# A nanobody against an HTH arsR-type domain-containing protein

The target was an HTH arsR-type domain-containing protein from Bacteria candidate phyla.

Target sequence: MNNLQLHEQYLKVLASKKRLHILLYLRRNKLATVNELADAIDLKKQATSKHLRILRLAKIVKPNKKGLFVKYRLALPQEKMVRQVLSVIQ

Starting nanobody, numbered sequentially along the chain: QVQLVESGGGLVQAGGSLRLSCAASGITFRSAHSAWYRQDPGKQRALVARISIFGSIYYDDSVKGRFTISRDNAKNTVHLQMNSLKPEDTAVYYCNAASLALNAEYWGQGTQVTVSS

The predicted pose of the binder on its target:
Amino acid sequence: MNNLQLHEQYLKVLASKKRLHILLYLRRNKLATVNELADAIDLKKQATSKHLRILRLAKIVKPNKKGLFVKYRLALPQEKMVRQVLSVIQ
Amino acid sequence: QVQLVESGGGLVQAGGSLRLSCAASGITFRSAHSAWYRQDPGKQRALVARISIFGSIYYDDSVKGRFTISRDNAKNTVHLQMNSLKPEDTAVYYCNAASLALNAEYWGQGTQVTVSS
């Protein structure tokens, strides 16, 4: 409930190699389906979808329907903490 | 059980104002991302304004300078002050909350805003 608890929650969302990999991929490629992300981060679709749900509920990524597929992108506007973490990592 | 209840919609003349309110039970807005969406017939819900758990605020370009989102943590409410209303602002407006702690996203039932010319 306090400010430190809220920041801890958000930092835990970012404390995942696989979730950071998703975010870097989306920064580079703009849009991706679950299958494209799963392939890029070397995970099964179900596990990738669970990571994407965490990122979506944190409003770090957003889904967009593109024809028959749902594609994910980095949310805009992006939280300052997320922008700063991504600027520090490649 | 989580409930979001919108109020404050109605009919108003162009140039007028409305204040939408969203009261929550079973979820705390302090710990959730909150937003107002609108829905036009036959379209998906579109983001109007968002306030993050950190207090960061976003507005769609069409409402910047006219609408203000705010959160009252003590009353557990989120508001949308809608000023300088135009006929094109006519839509059903929905309150939305997303919670990592509850692992879910919630929607209210919607409230109609109608702006007559």

All structures and binding outcomes here were computed, and none was measured.

## Mutant 1: Y58->M

The nanobody's Y58, in CDR2, rested against target P77. With Y58->M, predicted binding was about the same, so the parent sequence stayed. Methionine also reached P77, suggesting that this contact did not require an aromatic ring.

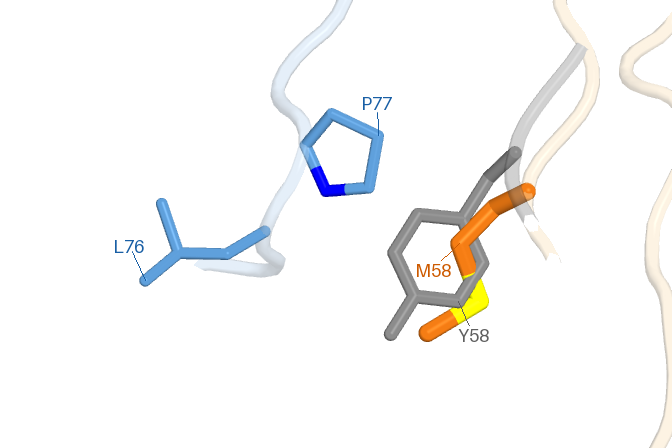
Y58->M near target L76 and P77, with the old side chain gray, the new one orange and target residues blue. In every panel, a dashed line is a polar contact in that particular model; the discussion ignores those that don't recur across predictions.

## Mutant 2: L100->K

L100 in CDR3 lay against target Q9, V13, I54, L57 and A58, a mostly hydrophobic patch. L100->K left the modelled complex about as stable, and was not kept. The nanobody docked differently, however, with K100 against the target's acidic E36 and D39, so this was no evidence that the original patch accepted a charge.

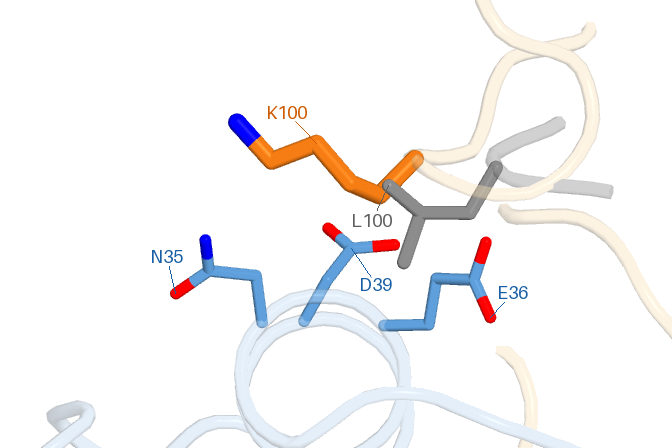
L100->K near target N35, E36 and D39, with the old binder laid onto the new pose.

## Mutant 3: H33->F

H33 in CDR1 touched target Y10, A58 and K59, hydrogen bonding to Y10 and the A58 backbone. Predicted affinity improved with H33->F, which became the parent sequence. Phenylalanine gave up the hydrogen bonds but kept the packing, while binder R50 now met target K59 and binder L100 reached target Y10. A nonpolar ring probably suited this site better.

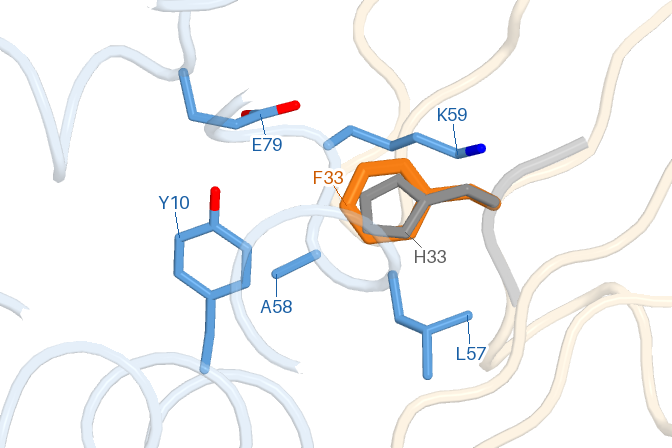
H33->F among target Y10, A58 and K59.

## Mutant 4: F54->P

F54 in CDR2 covered L6, H7 and Y10 on a target helix. The F54->P mutant was predicted to bind worse. Proline retained only Y10, and neighbouring binder I53 shifted from Y10 to L6. Proline was probably too small to cover the helix, and may also have constrained the loop.

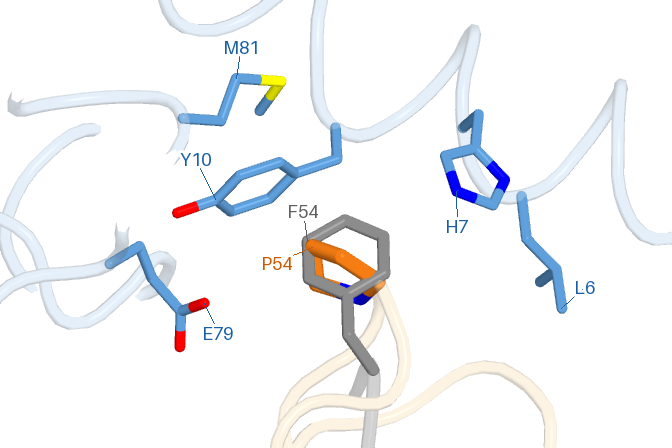
F54->P beside target L6, H7 and Y10.

## Mutant 5: F54->V, L100->V, N103->S

F54 and L100 both packed around target Y10, while N103 in CDR3 hydrogen bonded to target R53 through its backbone and side chain. Together, the substitutions destabilized the modelled complex. V54 lost target L6, V100 lost Q9 and Y10, and S103 kept only the backbone bond. Reduced hydrophobic coverage was a plausible cause, though no substitution was isolated here.

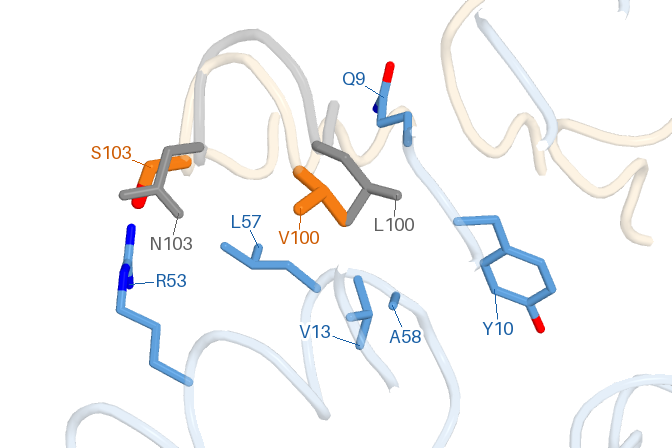
L100->V and N103->S near target V13, R53, L57 and A58.

## Mutant 6: S56->T

S56 in CDR2 only grazed target E79. Predicted affinity was essentially unaltered by S56->T, and the parent sequence stayed. Threonine hydrogen bonded to E79 and touched target P77, but these loop contacts may have been too exposed to add much.

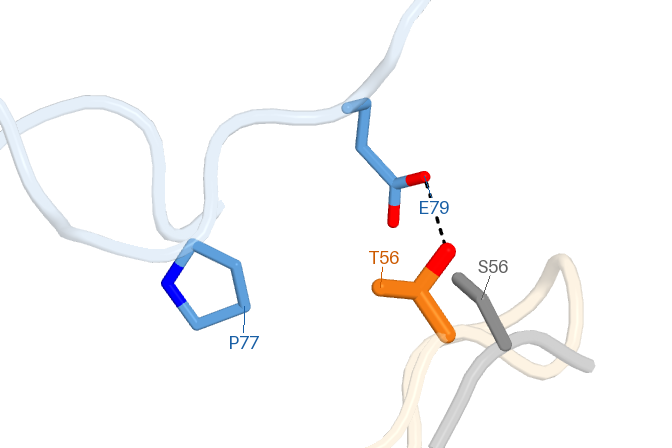
S56->T beside target P77 and E79.

## Mutant 7: F33->V, F54->W, Y58->W, N103->Q

Binder F33 and F54 shared target Y10, Y58 touched target P77, and N103 bonded to target R53. This mutant was predicted to bind far worse. No reliable pose emerged, so contacts could not explain the loss or assign it to one substitution.

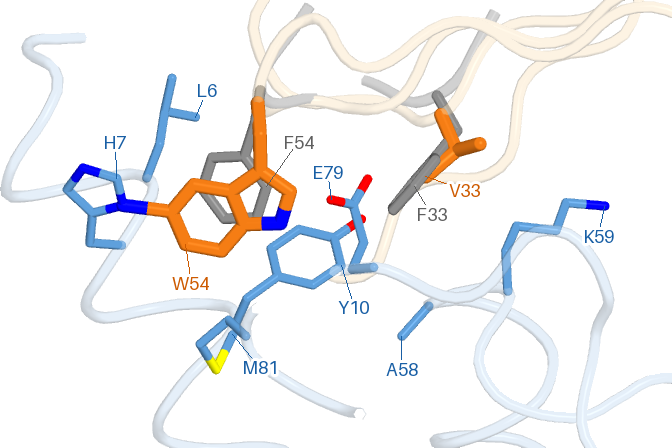
F54->W and F33->V with target L6, H7, Y10, A58 and K59.

## Mutant 8: R50->A

R50 in CDR2 lay against target K59, although both were positively charged. R50->A destabilized the predicted complex. Alanine made no persistent target contact, and binder L100 lost target Y10. Arginine's packing apparently outweighed any repulsion.

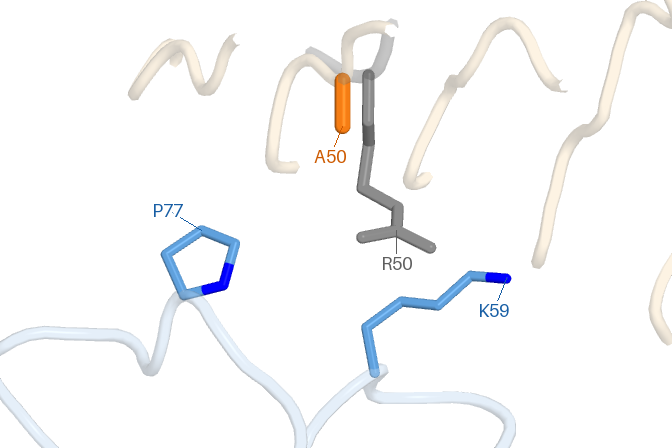
R50->A near target K59 and P77.

## Mutant 9: R50->K

Another substitution replaced the same arginine beside target K59, this time preserving its charge. Predicted affinity fell with R50->K. Lysine left K59 and merely brushed target L76. Taken with alanine, this suggested that arginine's reach and flat guanidinium group mattered more than positive charge alone.

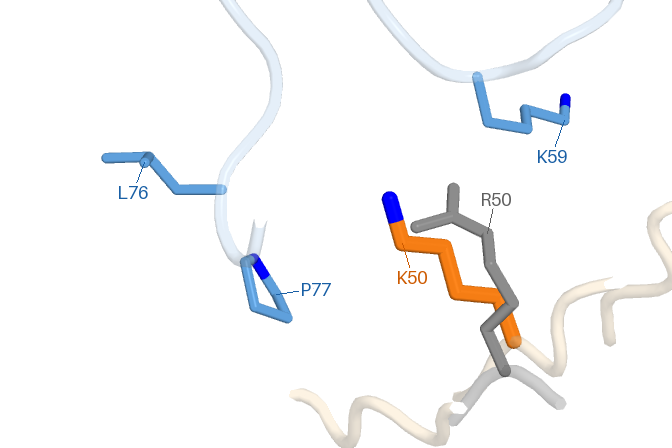
R50->K near target K59, L76 and P77.

## Mutant 10: N103->S

N103, with its backbone and side-chain bonds to target R53, was now changed alone. The N103->S mutant was predicted to bind about as well, and was not kept. Serine preserved the backbone bond, so the side-chain bond seemed dispensable, and the valines became the likelier cause of mutant 5's loss.

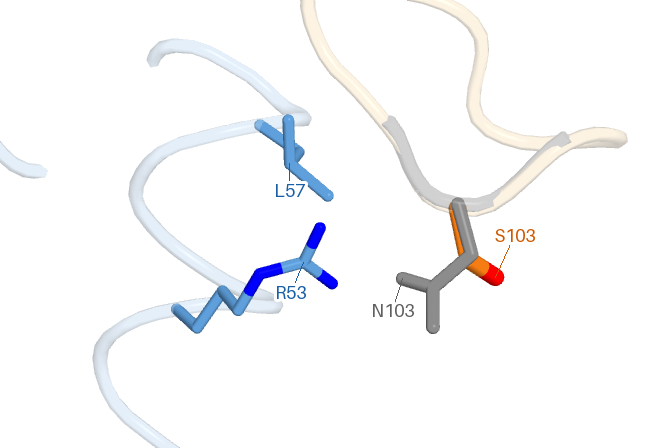
N103->S beside target R53 and L57.

## Mutant 11: T28->I, S31->N, N103->G

In CDR1, T28 had no persistent target contact and S31 touched target M1; in CDR3, N103 held target R53. The combination stabilized the modelled complex and became the parent sequence. N31 now packed against target L6, G103 kept the backbone bond, and I28 stayed off the target. The L6 contact may have helped, but the contributions could not be separated.

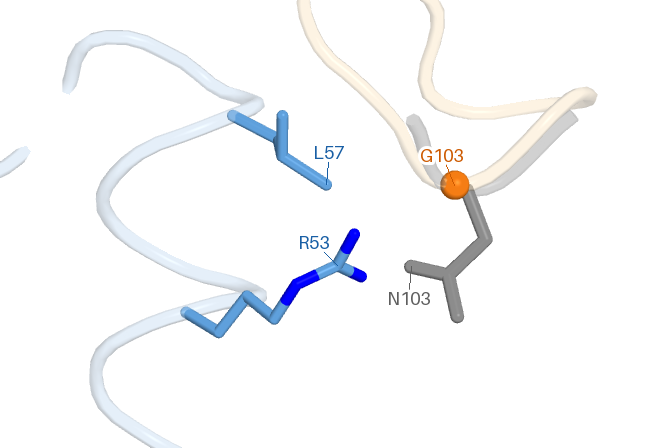
N103->G beside target R53 and L57.

## Mutant 12: G103->L

Binder G103 held target R53 through its backbone alone. Predicted affinity was little changed by G103->L, so glycine stayed. Leucine kept that bond and added packing against target L57, again suggesting that this side chain mattered little by itself.

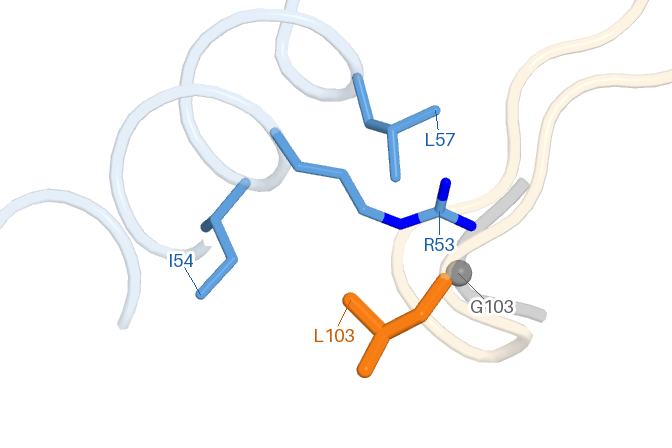
G103->L near target R53, I54 and L57.

## Mutant 13: F33->Y, S52->V, Y58->I, E105->D

F33 packed against target Y10, A58 and K59, S52 grazed E79, and Y58 touched P77. E105 in CDR3 formed salt bridges with target R56 and K59. The mutant was predicted to bind far worse, and had no dependable pose. An added hydroxyl at 33 or a shorter acid at 105 could have contributed, but neither was tested alone.

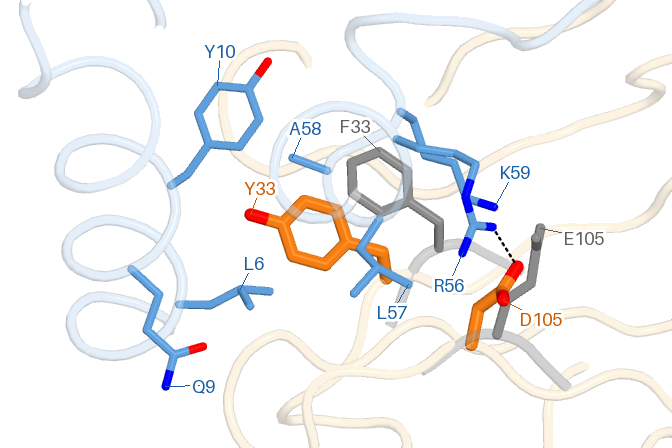
F33->Y and E105->D with target Y10, R56, A58 and K59.

## Mutant 14: F29->L, S34->T, G103->L, A104->G

F29 and S34 in CDR1 had no persistent target contacts. In CDR3, G103 bonded to target R53, and A104 skimmed R53 and L57. These substitutions stabilized the predicted complex and were all carried forward. L103 packed against L57, while the other changed positions gained no contacts. Since G103->L alone had made little difference, the contacts did not explain the gain; altered loop shape was one possibility.

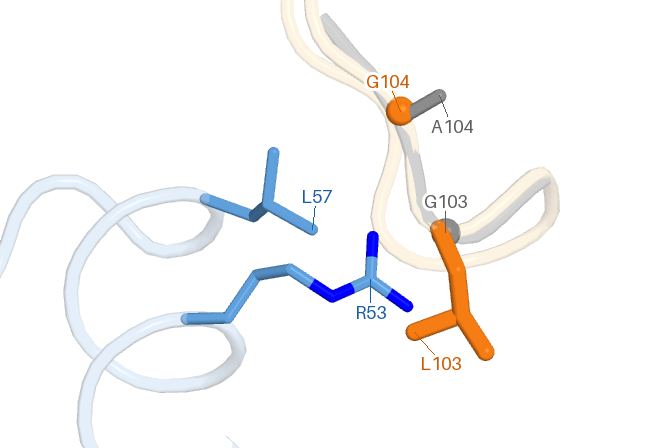
G103->L and A104->G beside target R53 and L57.

## Mutant 15: N31->S, F33->H, L103->N, G104->A

These substitutions restored starting residues. N31 had touched target L6, F33 had packed against Y10, A58, K59 and E79, and L103 and G104 had lain by R53 and L57. Predicted affinity fell sharply. H33 and N103 regained their side-chain hydrogen bonds, but packing at target L6, L57 and E79 diminished, and binder R50 left K59. As in mutant 3, packing seemed worth more than those bonds, although the reversions were not separated.

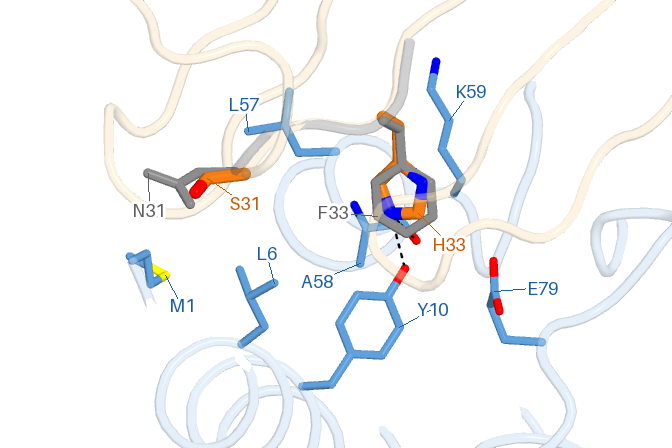
F33->H and N31->S near target M1, L6, Y10, A58 and K59.

## Mutant 16: L100->H

Binder L100 sat against target Q9, V13, L57 and A58. The L100->H mutant was predicted to bind worse. Histidine reached target Y10 and hydrogen bonded to its backbone, but lost L57. A polar ring probably fitted this largely hydrophobic patch less well than leucine.

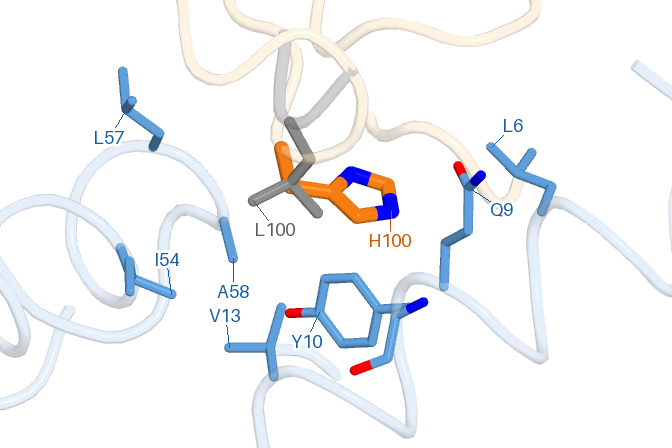
L100->H among target Q9, Y10, V13, L57 and A58.

## Mutant 17: F33->N, I53->K, L103->G

F33 and CDR2's I53 both packed against target Y10, and L103 touched target L57. Together, the substitutions greatly destabilized the modelled complex, and no reliable pose was found. Placing polar and charged groups around Y10 was a plausible cause, but there were no contacts to confirm it.

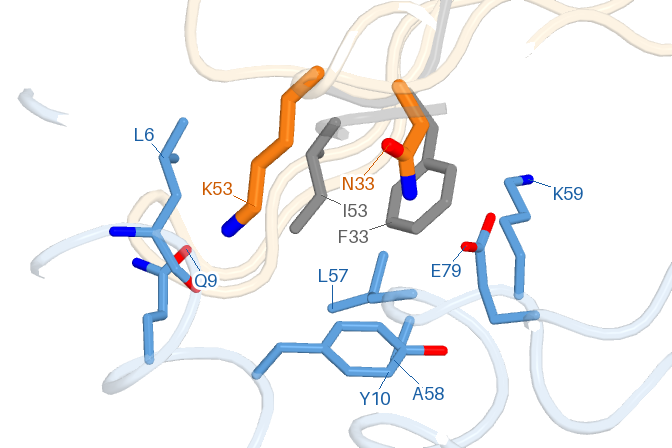
F33->N and I53->K near target Y10, A58 and K59, with the mutant laid onto the earlier design's pose.

## What the predictions favor

Mutant 14 was the best design, carrying T28->I, F29->L, S31->N, H33->F, S34->T, N103->L and A104->G relative to the start. It was predicted to bind far better than the starting nanobody, with moderate confidence in its interface.

Final sequence: QVQLVESGGGLVQAGGSLRLSCAASGIILRNAFTAWYRQDPGKQRALVARISIFGSIYYDDSVKGRFTISRDNAKNTVHLQMNSLKPEDTAVYYCNAASLALLGEYWGQGTQVTVSS

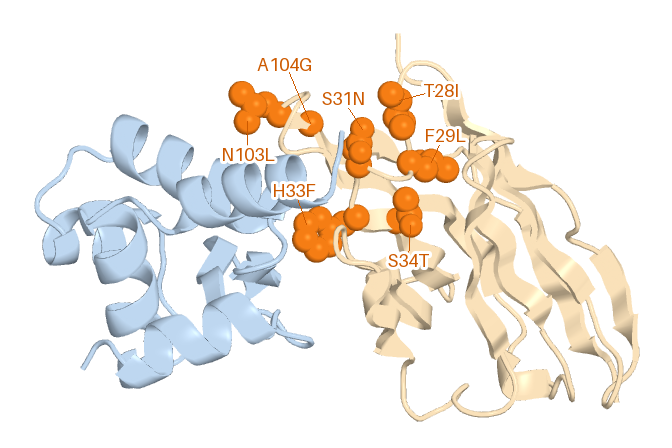
The final complex, with the target pale blue, the binder pale orange and side chains differing from the start as orange spheres.

The predictions favored hydrophobic coverage of target Y10 and the nearby V13, L57 and A58. On the binder, that meant phenylalanine at 33, a large nonpolar side chain at 54 and leucine at 100, with I53 alongside. Arginine at 50 was preferred against target K59 despite their like charges.

Binder E105 kept its salt bridges to target R56 and K59, though it was never changed alone. Binder position 103 held target R53 through its backbone and accepted varied side chains, while 56 and 58 tolerated threonine and methionine.

The predictions argued against proline at 54, alanine or lysine at 50, and histidine at 33 or 100. More broadly, they disfavored trading nonpolar packing around target Y10 for extra hydrogen bonds.